# Fitting a nanobody to a surface that is both greasy and charged

The site on this target, a ribose-phosphate pyrophosphokinase N-terminal domain-containing protein from the FCB group, poses an awkward chemical problem. Its helices put leucine and methionine beside aspartate and arginine, while its strands mix aromatic rings with further charges. A binder has to cover the greasy parts without leaving polar groups cut off from both water and a partner.

The target sequence: MPELKLFAGRSNPRLAERIAKLVGQRLGECQIRNFSDGEIWVKYAENIRGSDVFIIQSTNPPADNLMELLIMVDAARRASARRVTAVIP

The starting nanobody: QVQLVESGGGLVQAGGSLRLSCAASGSVSSDNSTGWYRQAPGKQRELVATILTTGIIFYADSVKGRFTISRDNAKNTVYLQMNSLKPEDTAVYYCRHIQYLDDGALGYWGQGTQVTVSS

Folding the sequences together gives this model.
Amino acid sequence: MPELKLFAGRSNPRLAERIAKLVGQRLGECQIRNFSDGEIWVKYAENIRGSDVFIIQSTNPPADNLMELLIMVDAARRASARRVTAVIP
Amino acid sequence: QVQLVESGGGLVQAGGSLRLSCAASGSVSSDNSTGWYRQAPGKQRELVATILTTGIIFYADSVKGRFTISRDNAKNTVYLQMNSLKPEDTAVYYCRHIQYLDDGALGYWGQGTQVTVSS
């Protein structure tokens, strides 16, 4: 069975932790950094190949929150996640 | 090393169209995102559109519905089709190319191409 993995972006860390607790899952390890021009870089710090990946991110303004979600989805697809689902509260 | 060459800029009347190209050469990796920024005189450089590694696309609100970004992987070239151009689209347009590594990323800028939209 594919393993479920839950990650959060930086927009609302308290809400993401509450959602993780309610579903009985820990947030997975993910590095999110900004480059000098403000570009967002994401690296999953655990093996997500073949997993069902869920990403919790609030996308309220500023537009950076939406961009961060998109980059996290893109990075998960690059790392060969079986399925990537955005959880937008 | 990656080198970027923008082309396709110029002078166009309001309502017209232009297509920008960003051709990448050198040590180009398939794990890249490429996009377009623009900078008008006295303004900060702003993101216009980007296409991410797996094909996810972002547009700034100011250009949604008018601009289309696309990628031709065989030519290592990213295009920006700009339709319904307005004078406020006047700027130098820069290609931004980011190659993703296991422990970081390498970022590259093109030289810029001028787009001028006359009223």

Every structure and binding effect described here is computed rather than measured. Residues are numbered sequentially along each chain, with no antibody numbering scheme. Each mutant is built on and compared with the baseline, the best design so far.

## The CDR2 and CDR3 loops

At the outset, the binder's CDR2 lies against the target's helical face, from Met67 to Arg78. CDR3 meets the strands, where the binder's Arg96 forms salt bridges with the target's Glu39 and nearby loop residue Asp37.

We begin with T53Y, and the predicted call is sharply reduced binding. The binder's Thr53 hydrogen-bonds to the target's Asp74 through both backbone and side chain, and rests against Arg78. The mutant has no reliable pose, perhaps because a long ring cannot put its hydroxyl where threonine does.

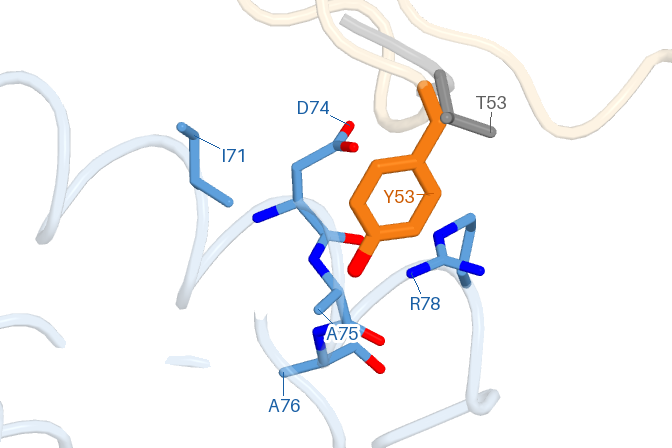
T53Y laid onto the earlier pose near the target's Asp74 and Arg78, with the old side chain gray, the new one orange and target residues blue. Throughout, dashed lines are the polar contacts of just the one model drawn; a bond that most other predictions lack is treated as absent in the text.

Predicted binding for the I57H, Y100R and G104D mutant is far weaker than the baseline's. The binder's Ile57 only grazes the target, but Tyr100 lies against the target's Trp41 and Arg78, and Gly104 makes a backbone hydrogen bond to Trp41. No dependable pose emerges. Placing an arginine beside the target's Arg78 is one plausible cost.

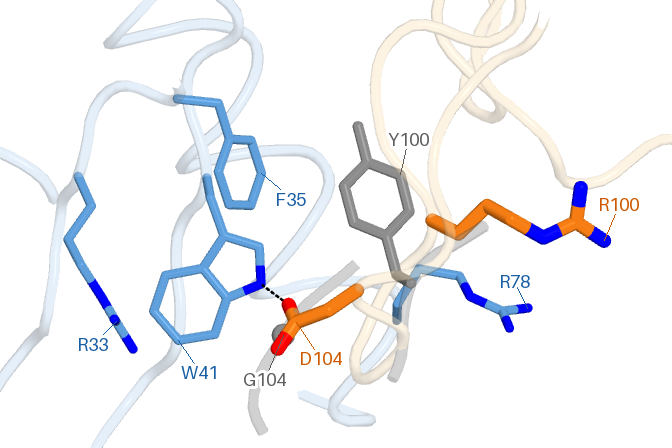
Y100R and G104D with the target's Phe35, Trp41 and Arg78.

Following L52Q, T53H and G55N, the modelled complex shows badly impaired binding, and its geometry is uncertain. The binder's Leu52 normally covers the target's Leu70 and Ile71, a greasy patch that probably suits glutamine poorly. Thr53 also loses its hydroxyl, while Gly55 had little contact to lose.

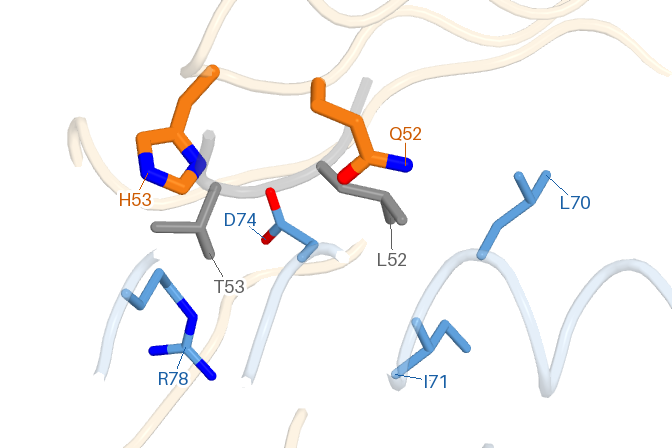
L52Q and T53H by the target's Leu70, Ile71, Asp74 and Arg78.

For T54S, I57L and F58Y together, predicted binding deteriorates steeply. The binder's Thr54 hydrogen-bonds to the target's Asp74 and Arg77 and nestles against Arg78, while Phe58 covers Met67 and Leu70. Serine keeps the hydroxyl but drops a methyl that may steady it. With no trustworthy pose, these conservative replacements cannot be told apart.

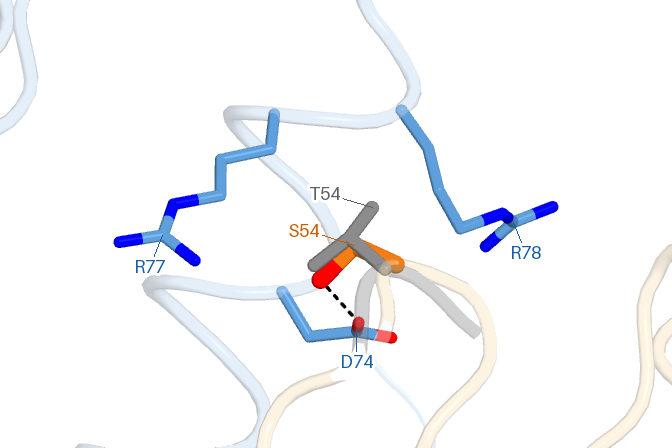
T54S beside the target's Asp74, Arg77 and Arg78.

For T54N alone, the predicted call is much weaker binding. The nanobody adopts a different pose, in which its Asn54 has no lasting contact with the target. Polarity alone appears insufficient here, and threonine's shape probably matters too.

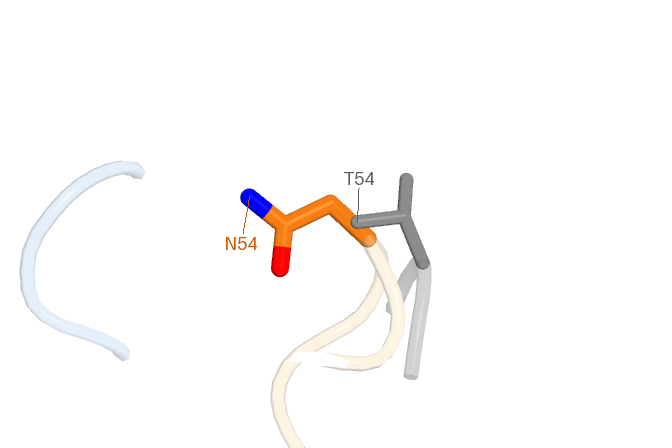
T54N with the old binder laid onto the new pose, and no target residue close enough to draw.

## CDR1 and the edges of the helical face

With D31S, predicted binding is stronger than the baseline's. The binder's Asp31 only brushes the target's Arg78, whereas Ser31 hydrogen-bonds to it. A well-placed neutral hydroxyl seems to serve better than an opposite charge that hardly reaches. This mutant becomes the baseline.

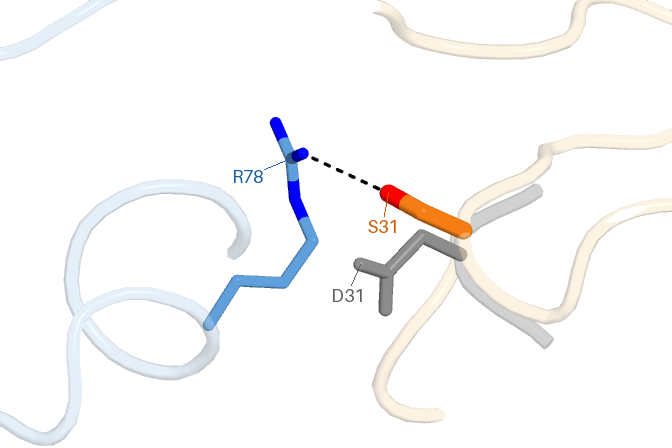
D31S next to the target's Arg78.

Following S33T, F58Y and L101T, the modelled complex shows improved binding. The binder's Tyr58 keeps phenylalanine's contacts with the target's Met67 and Leu70 and extends to Leu66. Binder position 33 stays out of steady contact, position 101 still skims the target's Trp41, and Thr53 gains hydrogen bonding to Asp74.

Broader coverage of the helix may help, though no replacement is isolated. Because F58Y also appeared in the T54S mutant, that loss more likely came from its companions. All three replacements carry forward.

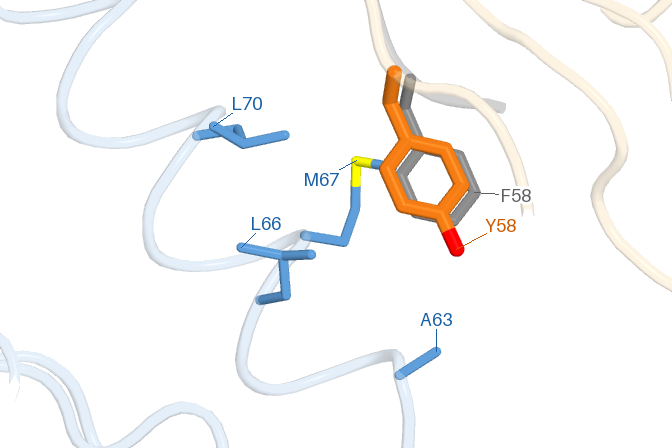
F58Y against the target's Ala63, Leu66, Met67 and Leu70.

For T34E, predicted binding persists about unchanged. Neither threonine nor glutamate at this binder position holds a contact with the target, which may be why the charge is tolerated. The baseline keeps Thr34.

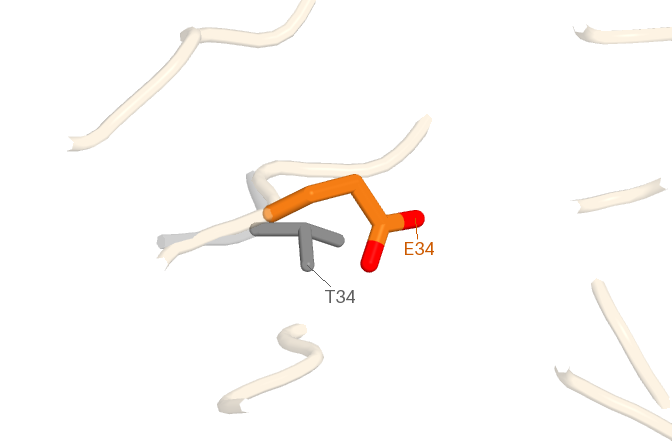
T34E, with no target residue near enough to be drawn.

## The helical face and the strands

Next come T54W, Y100M and G104S, and the predicted call is greatly reduced binding, with no settled pose. Tryptophan removes the binder hydroxyl that bonds to the target's Asp74. Methionine gives up the ring now lying on the target's Phe35 and Trp41, and serine may distort the backbone that bonds to Trp41.

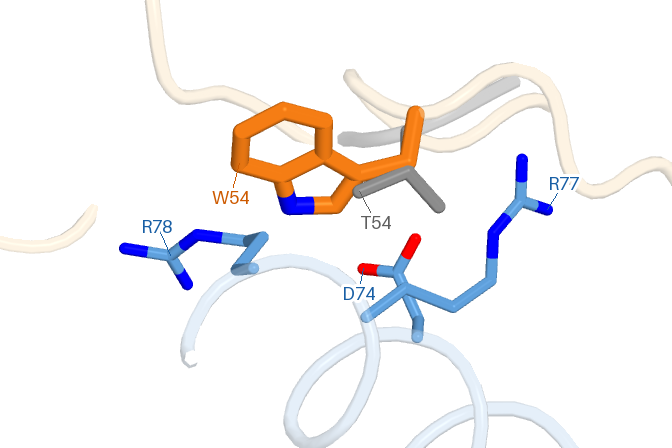
T54W laid onto the earlier pose by the target's Asp74, Arg77 and Arg78.

Predicted binding for I56E, Y58G and G104A falls far below the baseline's, and the pose is unresolved. The binder's Ile56 sits on the target's Leu70, Val73, Asp74 and Arg77, so glutamate would bring charge to a partly greasy spot that already holds an acid. Glycine also strips away the binder's Tyr58 ring, leaving alanine's share of the loss unknown.

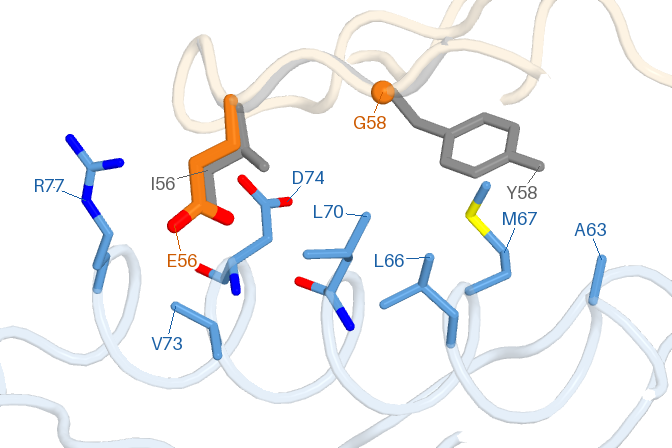
I56E and Y58G laid onto the earlier pose along the target's Leu66, Met67, Leu70, Val73 and Asp74.

Following T34E, A105G and G107A, the modelled complex shows improved binding. The binder's Glu34 remains clear of the target. Gly105 trades alanine's packing on the target's Phe35 for light contact with Phe35 and Trp41, and Ala107 newly grazes Phe35 and Ser36.

The gains appear elsewhere. The binder's Arg96 adds a hydrogen bond to the target's Ser36 backbone and packs against Glu39, while Thr101 forms a backbone bond to Trp41. Since T34E alone changed little, the CDR3 pair may let the loop seat more closely. All three join the baseline.

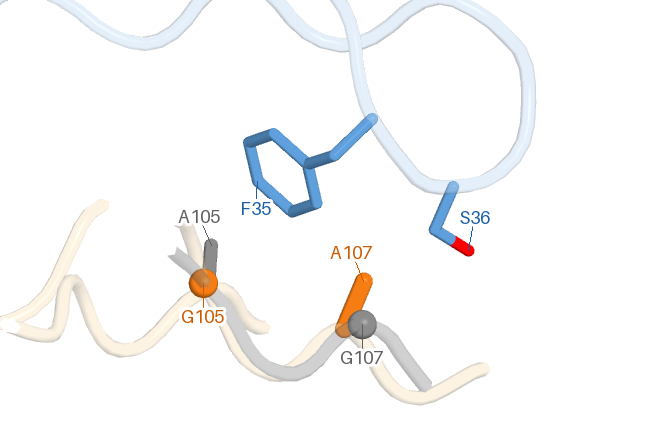
A105G and G107A near the target's Phe35 and Ser36.

For T54V, R96G and G105I, predicted binding deteriorates severely, and no convincing pose is found. Valine copies threonine's shape but lacks its hydroxyl for the target's Asp74. Losing the binder's Arg96 removes the salt bridges to the target's Asp37 and Glu39, and isoleucine may crowd CDR3.

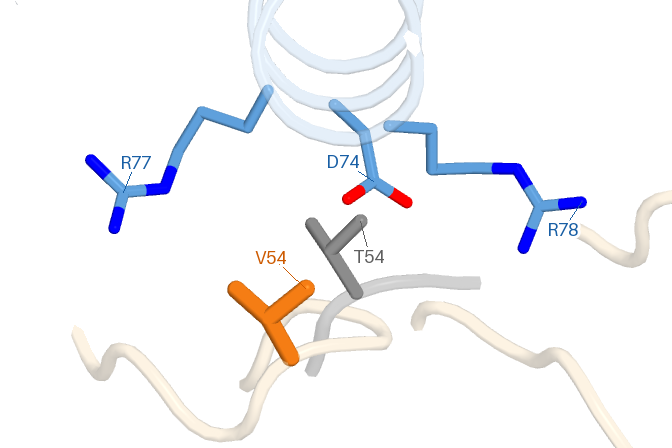
T54V facing the target's Asp74, Arg77 and Arg78.

## Around the target's Asp74 and Trp41

For T53W, the predicted call is a large drop in binding. The binder's Trp53 still touches the target's Arg78, but threonine's hydrogen bonds to Asp74 and Arg78 disappear. CDR3 also loses its Arg96 and Thr101 bonds to the target's Ser36 and Trp41, although Asp102 picks one up with Lys43. As with tyrosine, bulk seems a poor substitute for a short hydroxyl.

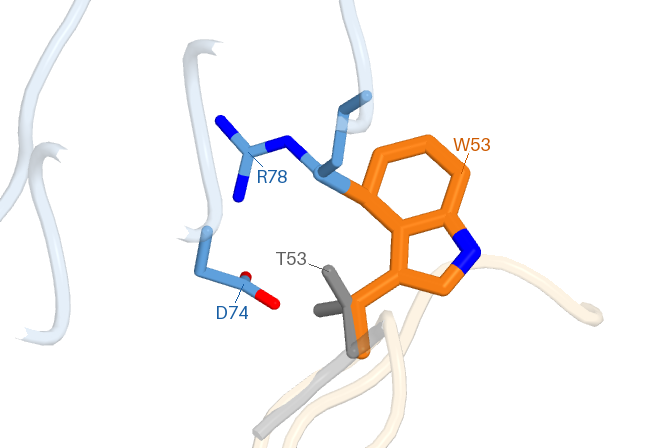
T53W with the target's Asp74 and Arg78.

Predicted binding for I56L, D103S and G105T is much weaker than the baseline's, with no reliable pose. The binder's Asp103 and Gly105 touch the strands only lightly, and leucine preserves Ile56's greasy character. The contacts offer no clear explanation.

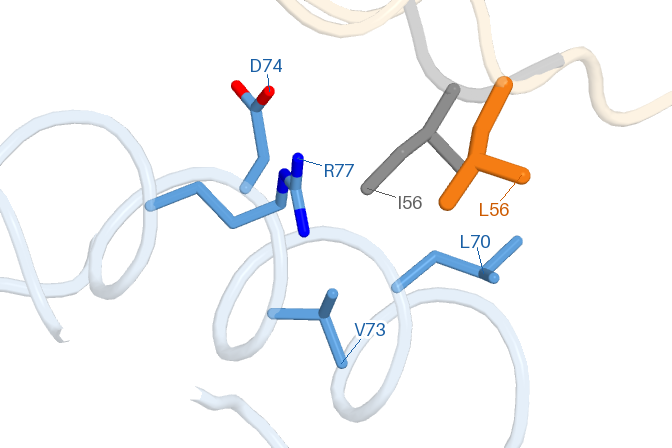
I56L over the target's Leu70, Val73, Asp74 and Arg77.

Following L52W, D103G and G104L, the modelled complex shows heavily impaired binding and uncertain geometry. Tryptophan may be too large for the binder's Leu52 seat on the target's Leu70 and Ile71. Moving glycine from binder position 104 to 103 could also reshape the turn beside the target's Trp41.

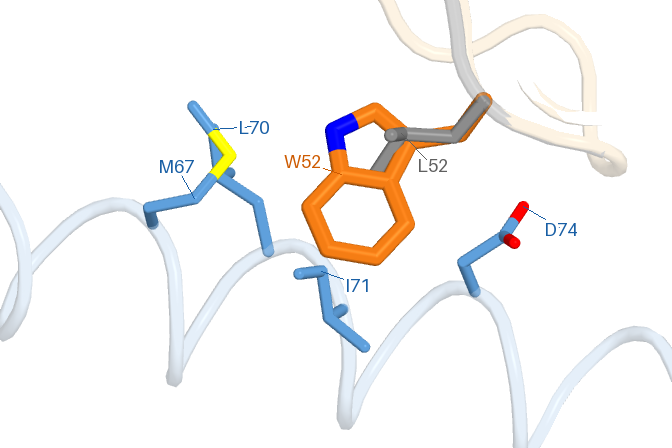
L52W laid onto the earlier pose at the target's Met67, Leu70, Ile71 and Asp74.

For T53S, T54Y and G104R, predicted binding deteriorates markedly. The binder's Ser53 keeps its hydrogen bonds to the target's Asp74 and Arg78, though it no longer packs against Arg78. Tyr54 retains the backbone bond to Asp74 but loses the side-chain one.

In CDR3, Arg104 leaves the target's Trp41, Tyr100 lifts off Phe35 and Trp41, and Arg96 loses its bond to Ser36. A new salt bridge from the binder's Asp103 to the target's Lys43 apparently cannot compensate.

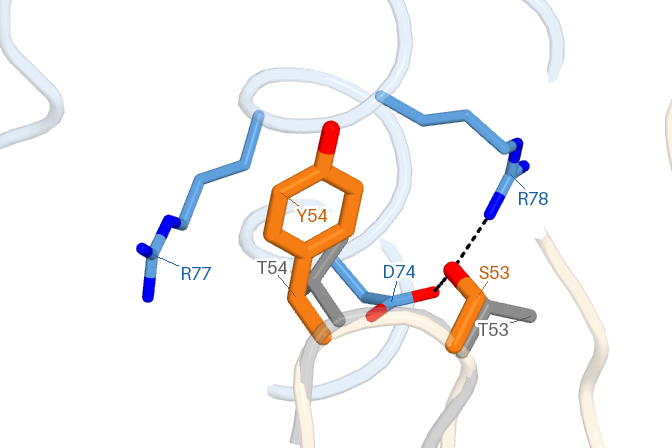
T54Y and T53S by the target's Asp74, Arg77 and Arg78.

For L52N, Y100D and A107S, the predicted call is far weaker binding, without a dependable pose. The binder's Ala107 has only glancing contacts, so the likelier costs are asparagine facing the target's Leu70 and Ile71, and aspartate replacing the ring on Phe35 and Trp41.

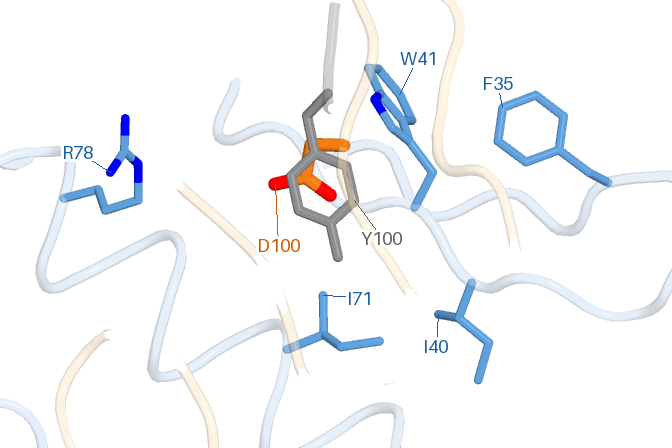
Y100D among the target's Phe35, Trp41 and Arg78.

## What this target wants

The best design carries D31S, S33T, T34E, F58Y, L101T, A105G and G107A. It is predicted to bind far better than the starting nanobody, with a confidently modelled interface.

Its sequence: QVQLVESGGGLVQAGGSLRLSCAASGSVSSSNTEGWYRQAPGKQRELVATILTTGIIYYADSVKGRFTISRDNAKNTVYLQMNSLKPEDTAVYYCRHIQYTDDGGLAYWGQGTQVTVSS

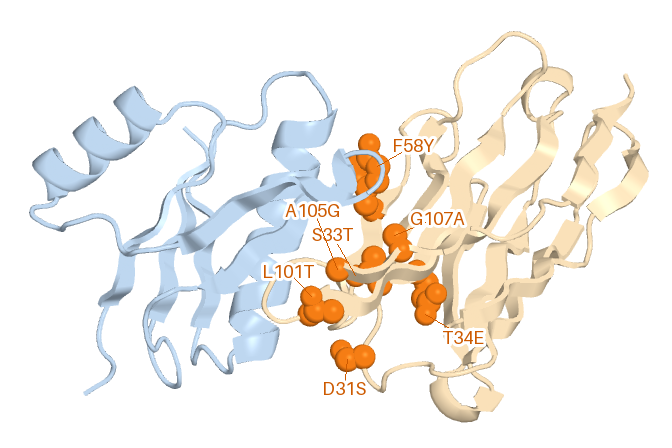
The final complex, with the target pale blue, the binder pale orange and side chains that differ from the start as orange spheres.

On the helical face, the predictions favor the binder's Thr53 and Thr54, compact hydroxyl groups that grip the target's Asp74 beside Arg77 and Arg78. Around them, the binder's Leu52, Ile56 and Tyr58 supply hydrophobic cover from the target's Leu66 to Val73. Serine is favored over aspartate at binder position 31, although its bond to Arg78 is not among the final model's main contacts.

On the strands, they favor the binder's Arg96 against the target's Asp37 and Glu39, the Tyr100 ring on Phe35 and Trp41, and backbone bonds from Thr101 and Gly104 to Trp41. Small residues at binder positions 105 and 107 accompany this fit, and the binder's Trp109 adds a hydrogen bond to the target's Asp37.

The clearest things to avoid are large rings at binder position 53 and asparagine at 54. Polar replacements over the greasy patch, loss of Arg96 or Tyr100, and any side chain at 104 also look unfavorable, though that evidence comes only from combined replacements.